How does a small protein grip a surface that offers a strand with free backbone groups, helices dotted with greasy side chains, and charges of both signs? That is the chemical problem posed by barstar, the inhibitor of the ribonuclease barnase, here from Micromonospora. The binder is a 75-residue minibinder. All structures and binding effects below are computed estimates, and none has been measured.

Target sequence: MTVCRDAAPELPGATVLSGATARTRPALFAALAGALTLPAHLGSTWDALSDVLRDRLDAGPLTLLIIDAGELLVDEPTGQYALLFAVFGDLATSAPHPLRVVLHGASPADR

Starting binder: SKTHEIIFTREGAIESLKSIIEKTDDKELKELTKELLKKVEGGSYKALRAAFGLIGIALYGSEEAAKEFLRKVLN

Predicted complex (target, then binder):
């Protein structure tokens, strides 16, 4: 039995993050810190994430490709997933350089 | 697998909320999303912020997760 799957999209220059490695908030922050080469003392609060990403966006545009998107923060309460995207929205509307967020993965809406 | 780019603008959020309302068969999700849409159209930034969160849930979460989030945000 062979399943033919679409590959994750090719986005040159994108920072790639797997939802499978970011099932909790601390794991997400660690994965982002590694992917963006952030300081080791990055706090795990949403305010700390917002500040660090804003500093990164001061330096230039950022494209985040999140693969395995259905696994992102699934071990956290639903509100945490929503807060992540609220933070992205805050940054996209106020930061000096653009933030692009692209999600790839199996959709549970496919019933 | 599917690929989605989230458009973080007021207009993008409005379009996405309308799509959720049109596509869902869940009466509560439809009604709660309409309430959020009204607030976004009225200019509330708090509502716009919540709309970005809901859109993420609708793409890769569940309708139960979306309703739970909306109940919290709209109360």
């Amino acid at each position: 039995m062979t399943v033919c799957r679409d590959a994750a999209p090719e986005l040159p220059g994108a920072t790639v993050l797997s939802g499978a490695t970011a099932r909790t908030r601390p794991a997400l922050f660690a994965a982002l810190a590694g992917a963006l080469t952030l300081p080791a003392h990055l706090g795990s609060t949403w305010d700390a994430l917002s500040d660090v990403l804003r500093d990164r966006l001061d330096a230039g545009p950022l494209t985040l490709l999140i693969i395995d998107a259905g696994e992102l923060l699934v071990d956290e309460p639903t509100g945490q997933y929503a807060l992540l995207f609220a933070v992205f929205g805050d940054l996209a509307t106020s930061a000096p350089h653009p933030l692009r967020v692209v999600l790839h993965g199996a959709s549970p809406a496919d019933r | 697998s599917k690929t989605h780019e989230i458009i973080f603008t007021r207009e993008g959020a409005i379009e996405s909320l309308k799509s959720i309302i049109e596509k869902t068969d869940d009466k509560e999700l439809k009604e709660l999303t309409k309430e959020l849409l009204k607030k976004v159209e009225g200019g509330s930034y708090k509502a716009l912020r919540a709309a970005f969160g809901l859109i993420g849930i609708a793409l890769y979460g569940s309708e139960e997760a979306a309703k739970e989030f909306l109940r919290k945000v709209l109360n």

Each variant alters the working design, meaning the best binder so far, and is compared with it.

Problem. Is F8N predicted to be a gain-of-affinity substitution?

Solution. No, it reduces predicted affinity. The binder's loop residue Phe8 nestles against target Phe88, Gly89, Ala92 and Val101. Asn8 reaches only Gly89 and Ala92, suggesting that a small polar amide fills this hydrophobic patch poorly.

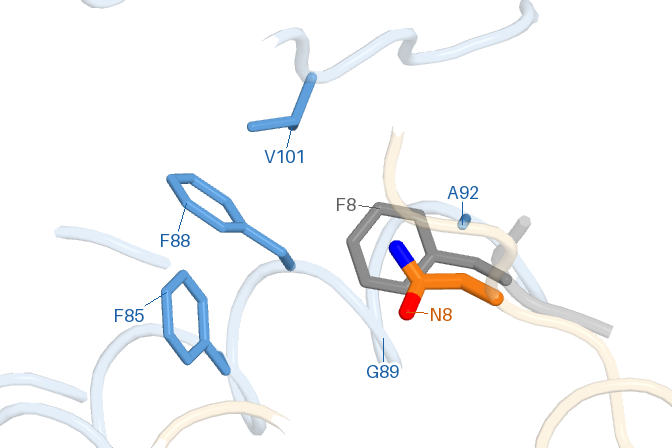
F8N near target Phe88, Gly89, Ala92 and Val101, with the old side chain gray, the new one orange and target residues blue. Throughout, dashed lines are the polar contacts of just the one model drawn; some don't hold up in repeat predictions, and the text doesn't count them.

Problem. Report the expected binding outcome of S19E relative to the working design.

Solution. Likely comparable. Position 19 lies in the binder's first helix, where neither serine nor glutamate makes lasting contact with the target. Ser19 stays.

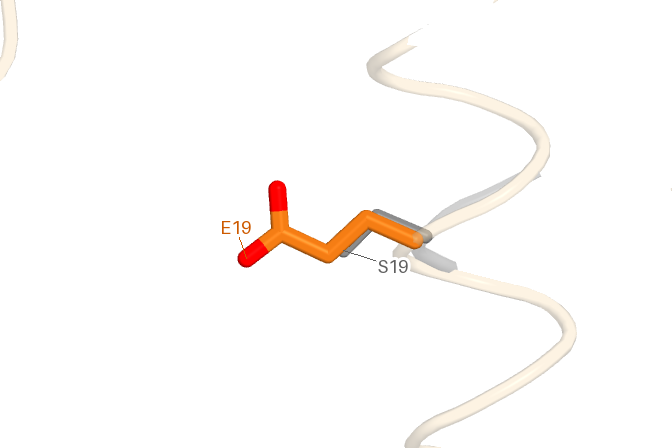
S19E, with no target residue near enough to draw.

Problem. Is the E5R variant predicted to improve on the working design?

Solution. No, it is a predicted step backward. Glu5, on the binder's strand, forms a salt bridge with target Arg100 and rests on Val102. Arg5 keeps the Val102 contact but puts two positive charges together, probably turning attraction into repulsion.

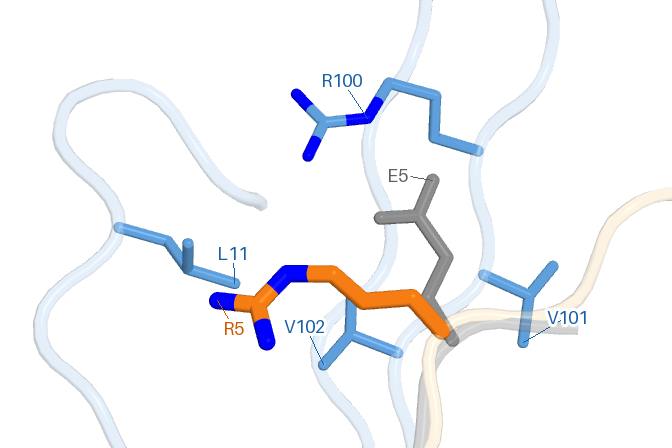
E5R beside target Arg100 and Val102.

Problem. Choose one label for the predicted effect of I57R: beneficial, detrimental, or neutral.

Solution. Detrimental, and strongly so. Ile57, in the binder's third helix, lies against target Thr78 and Tyr81. Arg57 loses both and only grazes Ala82. The binder also shifts, separating its Phe8 from target Ala92. A long charged side chain seems a poor replacement for compact nonpolar packing here.

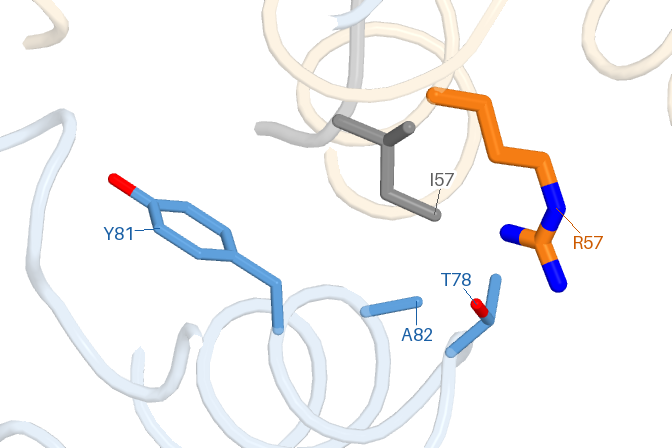
I57R with target Thr78, Tyr81 and Ala82.

Problem. Would the F69Y variant be expected to outcompete the working design for the target?

Solution. Yes, plausibly it would. In the binder's fourth helix, Phe69 and Tyr69 both rest on target Ala82. The added hydroxyl finds no new target partner, so the contacts leave the gain unexplained. F69Y joins the working design.

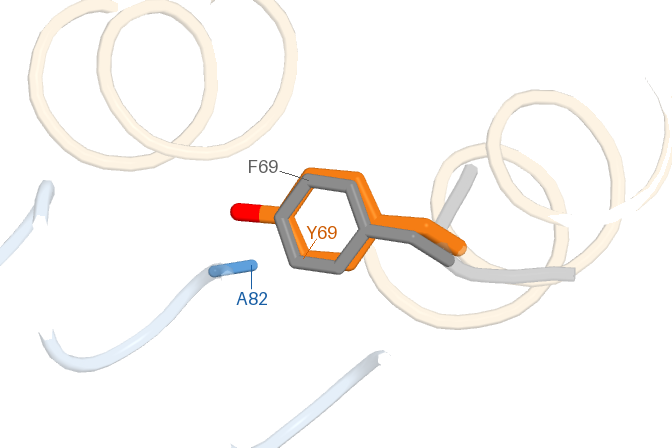
F69Y beside target Ala82.

Problem. Is S1D + G56P + Y60F predicted to raise affinity?

Solution. No, predicted affinity is about unchanged. At the binder's tip, Asp1 gains a backbone hydrogen bond with target Asp110 but brings negative charge near both Asp110 and Asp6. In the third helix, Pro56 trades glycine's backbone hydrogen bond with target Tyr81 for packing on Tyr81 and Phe85. Phe60 keeps tyrosine's contacts with target Ala69 and Leu103, exchanging Gly70 for Gly105. Gains and losses may cancel, and none of these substitutions is kept.

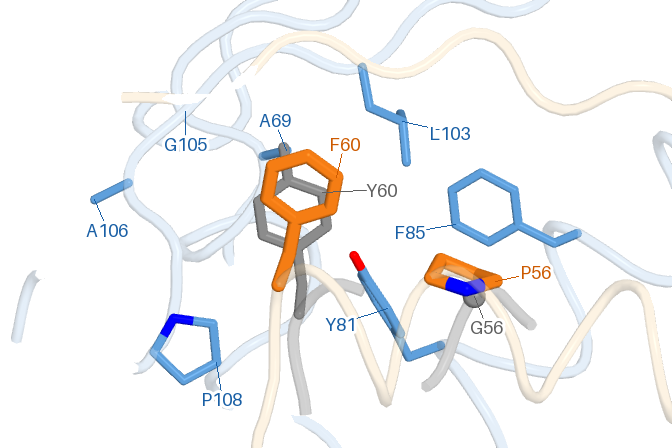
Y60F + G56P with target Ala69, Tyr81, Phe85, Leu103 and Gly105.

Problem. What binding outcome is expected for Y60I relative to the working design?

Solution. Likely improved. The binder's Tyr60 touches target Ala69, Gly70 and Leu103, whereas Ile60 settles against Tyr81, Ala106 and Arg111. This new placement may suit the site better than the ring's does. The gain comes even though binder Tyr45 loses its hydrogen bond to target Thr93 and binder Ala65 loosens from Thr78. Y60I is carried forward.

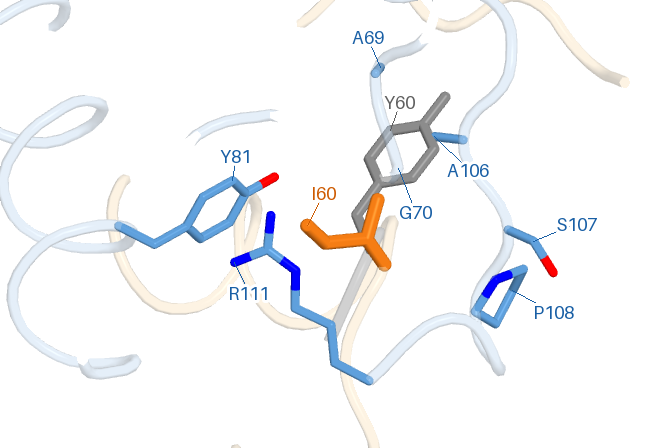
Y60I among target Ala69, Gly70, Tyr81, Ala106 and Arg111.

Problem. Does the prediction make the K2V variant an improvement on the working design?

Solution. No, a step backward. Lys2 and Val2, in the binder's opening loop, make the same backbone hydrogen bond with target Gly105. Binder Ile60 loses touch with target Ala106, but the contacts offer no clear cause for the decline.

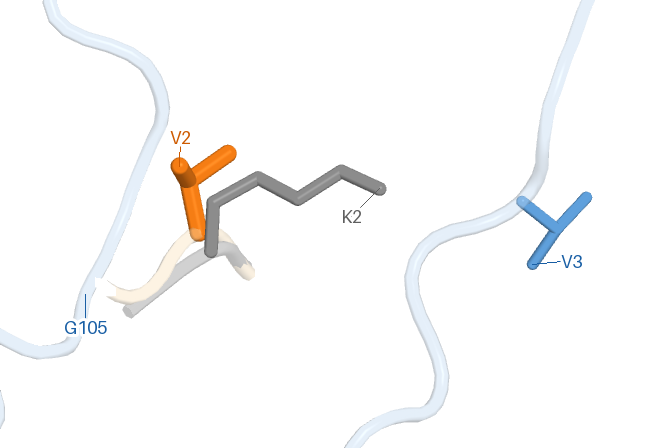
K2V near target Val3 and Gly105.

Problem. Is E5F + G61V + Y69V predicted to be beneficial, detrimental, or neutral?

Solution. Detrimental by a wide margin. Binder Phe5 keeps target Val102 but gives up the salt bridge with Arg100. Loop residue Gly61 only brushes target Pro108 and Arg111, while Val61 presses on Tyr81, which loses its contacts with binder Gly56 and Ile60. Val69 touches target Thr78 instead of Ala82. The lost charge pair and the disturbance around Tyr81 are both suspects, but their effects cannot be separated.

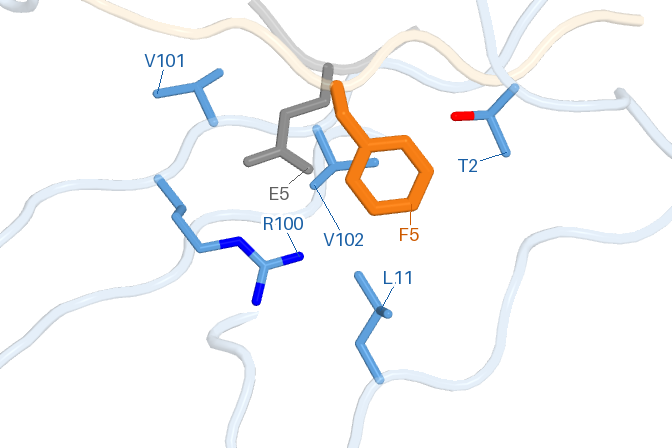
E5F with target Arg100 and Val102.

Problem. Would the F8I variant be expected to outcompete the working design?

Solution. No, plausibly it would lose badly. Binder Ile8 retains target Phe88, Ala92 and Val101 and adds Leu99, but loses Gly89. Since asparagine also falls short here, the patch seems to favor the shape of a broad, flat ring, and hydrophobicity alone is not enough.

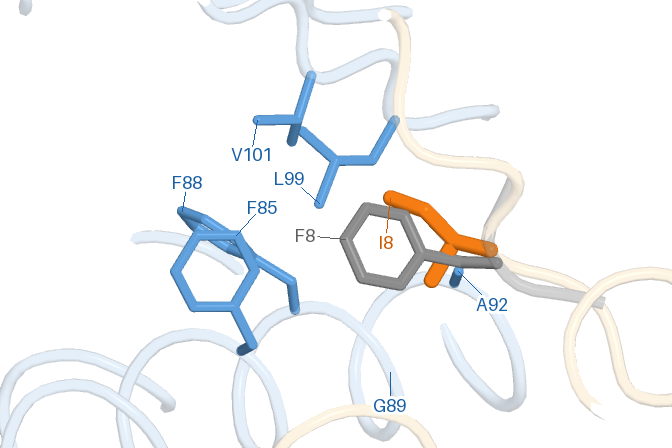
F8I among target Phe88, Gly89, Ala92, Leu99 and Val101.

Problem. Is T3S predicted to be a gain-of-affinity substitution?

Solution. No, predicted affinity is essentially unchanged. On the binder's strand, serine preserves both threonine's hydrogen bond to target His104 and its contact with Pro9. The methyl group appears dispensable, though Thr3 stays.

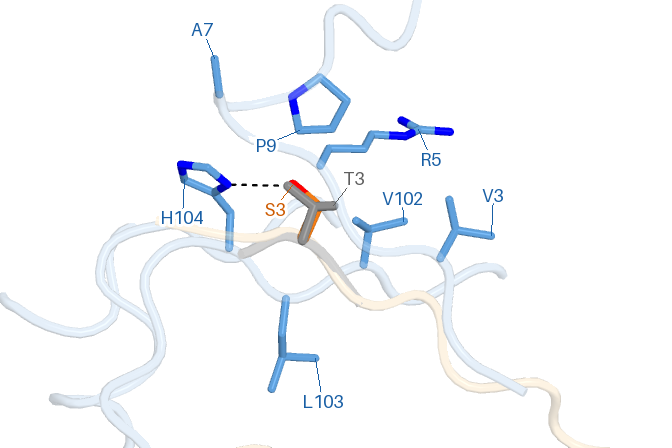
T3S beside target Pro9 and His104.

Problem. Report the expected binding outcome of S1A relative to the working design.

Solution. Likely much impaired. In the working design, Ser1 has a backbone hydrogen bond with target Asp6, while Ala1 rests on His104 instead. Losing that bond may matter, but this terminal residue changes partners from one design to the next, so the contacts hardly explain so large a drop.

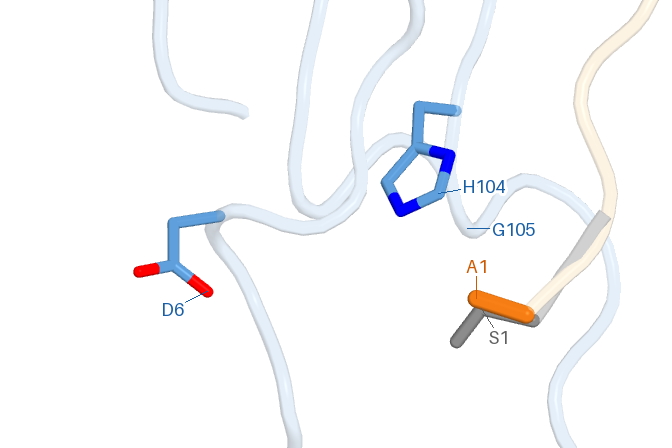
S1A with target Asp6, His104 and Gly105.

Problem. Is the E5W variant predicted to be an improvement on the working design?

Solution. No, it is a predicted step backward. Binder Trp5 lies against target Arg100 and Val102, but cannot form glutamate's salt bridge. Every replacement tried here loses that bridge and fares worse, suggesting that added packing does not make up for the charge pair.

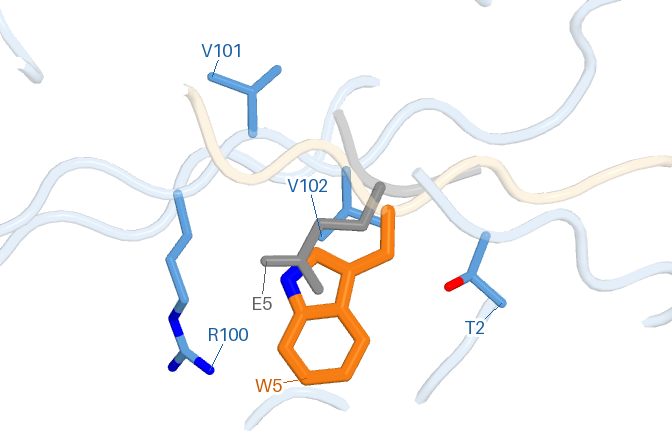
E5W next to target Arg100 and Val102.

Problem. Choose one label for the predicted effect of K2Y: beneficial, detrimental, or neutral.

Solution. Strongly detrimental. Binder Tyr2 keeps the backbone bond to target Gly105, adds one with His104, and lies along Gly105, Ala106 and Ser107. As with K2V, binder Ile60 loses target Ala106. That shared loss, or removal of lysine's charge, may contribute. Extra contacts evidently do not guarantee a better prediction.

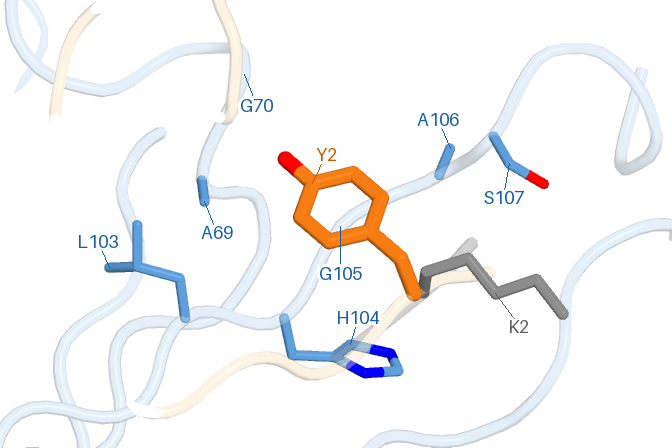
K2Y alongside target His104, Gly105, Ala106 and Ser107.

Problem. Would the G56A + I60R + A65K variant be expected to outcompete the working design?

Solution. Yes, plausibly it would. Binder Ala56 keeps glycine's backbone hydrogen bond with target Tyr81 and adds packing on Tyr81 and Phe85. Arg60 gives up isoleucine's contacts with target Ala106 and Arg111, but stays on Tyr81 and hydrogen-bonds to the backbone of Gly70 and Leu72. Arginine's chemistry suits this arrangement, with a nonpolar stem for the ring and a tip that can donate to carbonyls. Lys65, in the fourth helix, only skims target Thr78, as alanine does. No single substitution can be credited, and all three enter the working design.

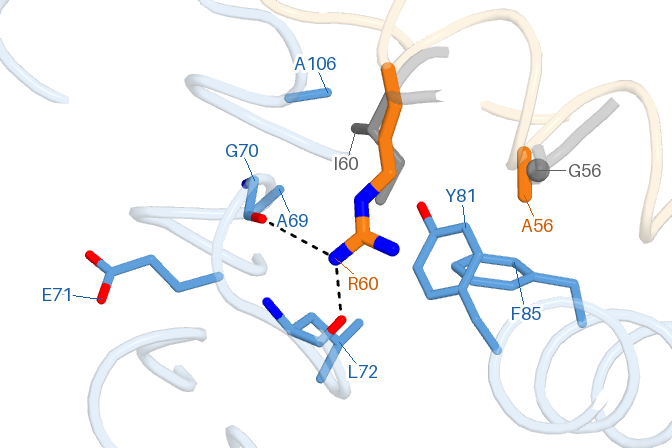
I60R + G56A with target Gly70, Leu72, Tyr81 and Phe85.

Problem. Is Y45R + A56P + R60F predicted to raise affinity?

Solution. No, it reduces predicted affinity. In the binder's third helix, Arg45 replaces tyrosine's hydrogen bond to target Asp90 with a salt bridge. Pro56 still touches target Tyr81 and Phe85 but loses the backbone bond to Tyr81. Phe60 moves to target Ala69, Leu103, His104 and Gly105, abandoning Tyr81 and the bonds to Gly70 and Leu72. These losses may outweigh the new salt bridge, though no substitution can be blamed alone.

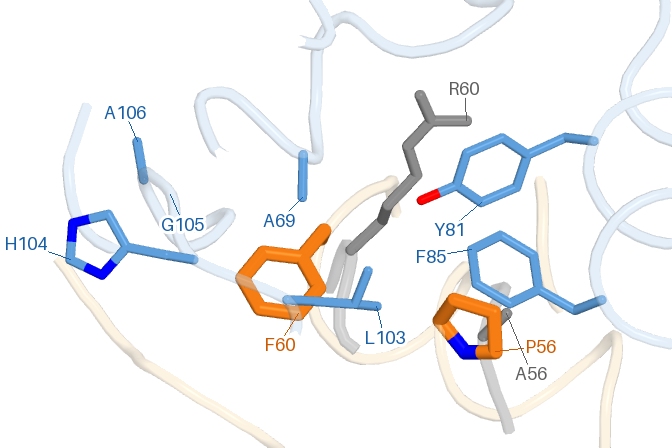
R60F + A56P with target Ala69, Tyr81, Phe85, Leu103, His104 and Gly105.

Problem. What binding outcome is expected for H4N relative to the working design?

Solution. Likely comparable. This binder strand position pairs with target Leu103 through a backbone hydrogen bond, which asparagine makes just as histidine does. His4 stays.

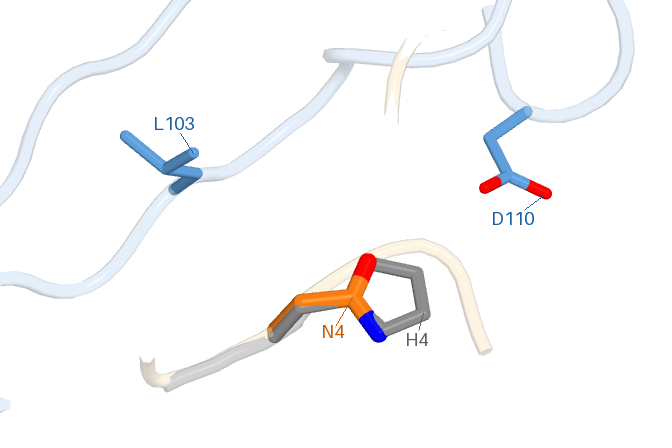
H4N near target Leu103 and Asp110.

Problem. Is the Y45F variant predicted to improve on the working design?

Solution. No, the two are predicted to be roughly equal. Without the hydroxyl, binder Phe45 loses the hydrogen bond to target Asp90 and makes only glancing contact. The bond apparently adds little, perhaps because water can replace it. Y45F is not kept.

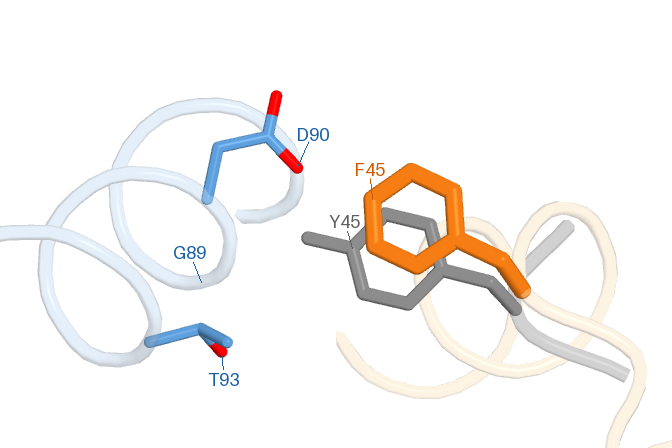
Y45F beside target Gly89, Asp90 and Thr93.

Problem. Is Y45D predicted to be beneficial, detrimental, or neutral?

Solution. Neutral. Binder Asp45 loses the bond to target Asp90 and has no lasting target contact at all. Together with Y45F, this suggests that neither hydroxyl nor ring is essential here. Tyr45 stays.

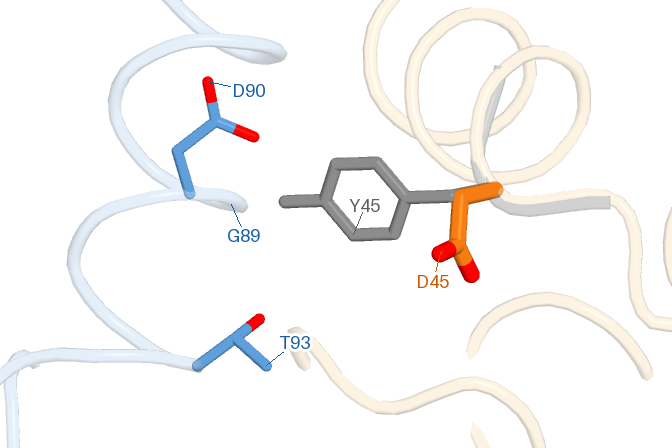
Y45D with target Gly89, Asp90 and Thr93.

The best design overall carries G56A + I60R + A65K + F69Y, with Arg60 reached from tyrosine by way of isoleucine. It is predicted to bind far better than the starting binder, and its interface is modelled with confidence.

Final binder: SKTHEIIFTREGAIESLKSIIEKTDDKELKELTKELLKKVEGGSYKALRAAFGLIAIALRGSEEKAKEYLRKVLN

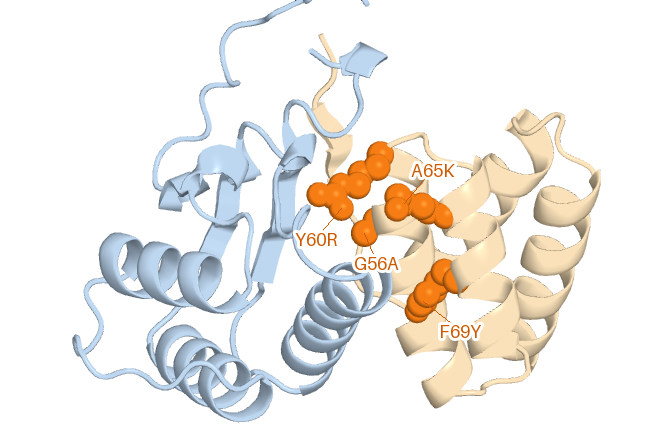
The final complex, with the target pale blue, the binder pale orange and side chains that differ from the start as orange spheres.

What does this target want from a binder? Along its strand, the predictions favor backbone pairing of binder positions 4 and 6 with target Leu103 and Val101, a small hydroxyl side chain at 3 for target His104, and glutamate at 5 opposite target Arg100. Against its helices, they favor phenylalanine at binder position 8, isoleucine at 57 on target Thr78 and Tyr81, and tyrosine at 69 on target Ala82. As part of a combination, they also favor alanine at binder position 56 and arginine at 60, which flank target Tyr81 while Arg60 reaches the backbone of Gly70 and Leu72. Binder Arg49 pairs with target Asp90 and binder Phe52 covers target Gly89, though neither is tested.

The predictions argue against a positive or aromatic residue at binder position 5, asparagine or isoleucine at 8, and arginine at 57. They also favor keeping the binder's Ser1 and Lys2, for reasons that remain unclear. Positions 4, 19 and 45 tolerate the single substitutions tried and look like the freest places to vary.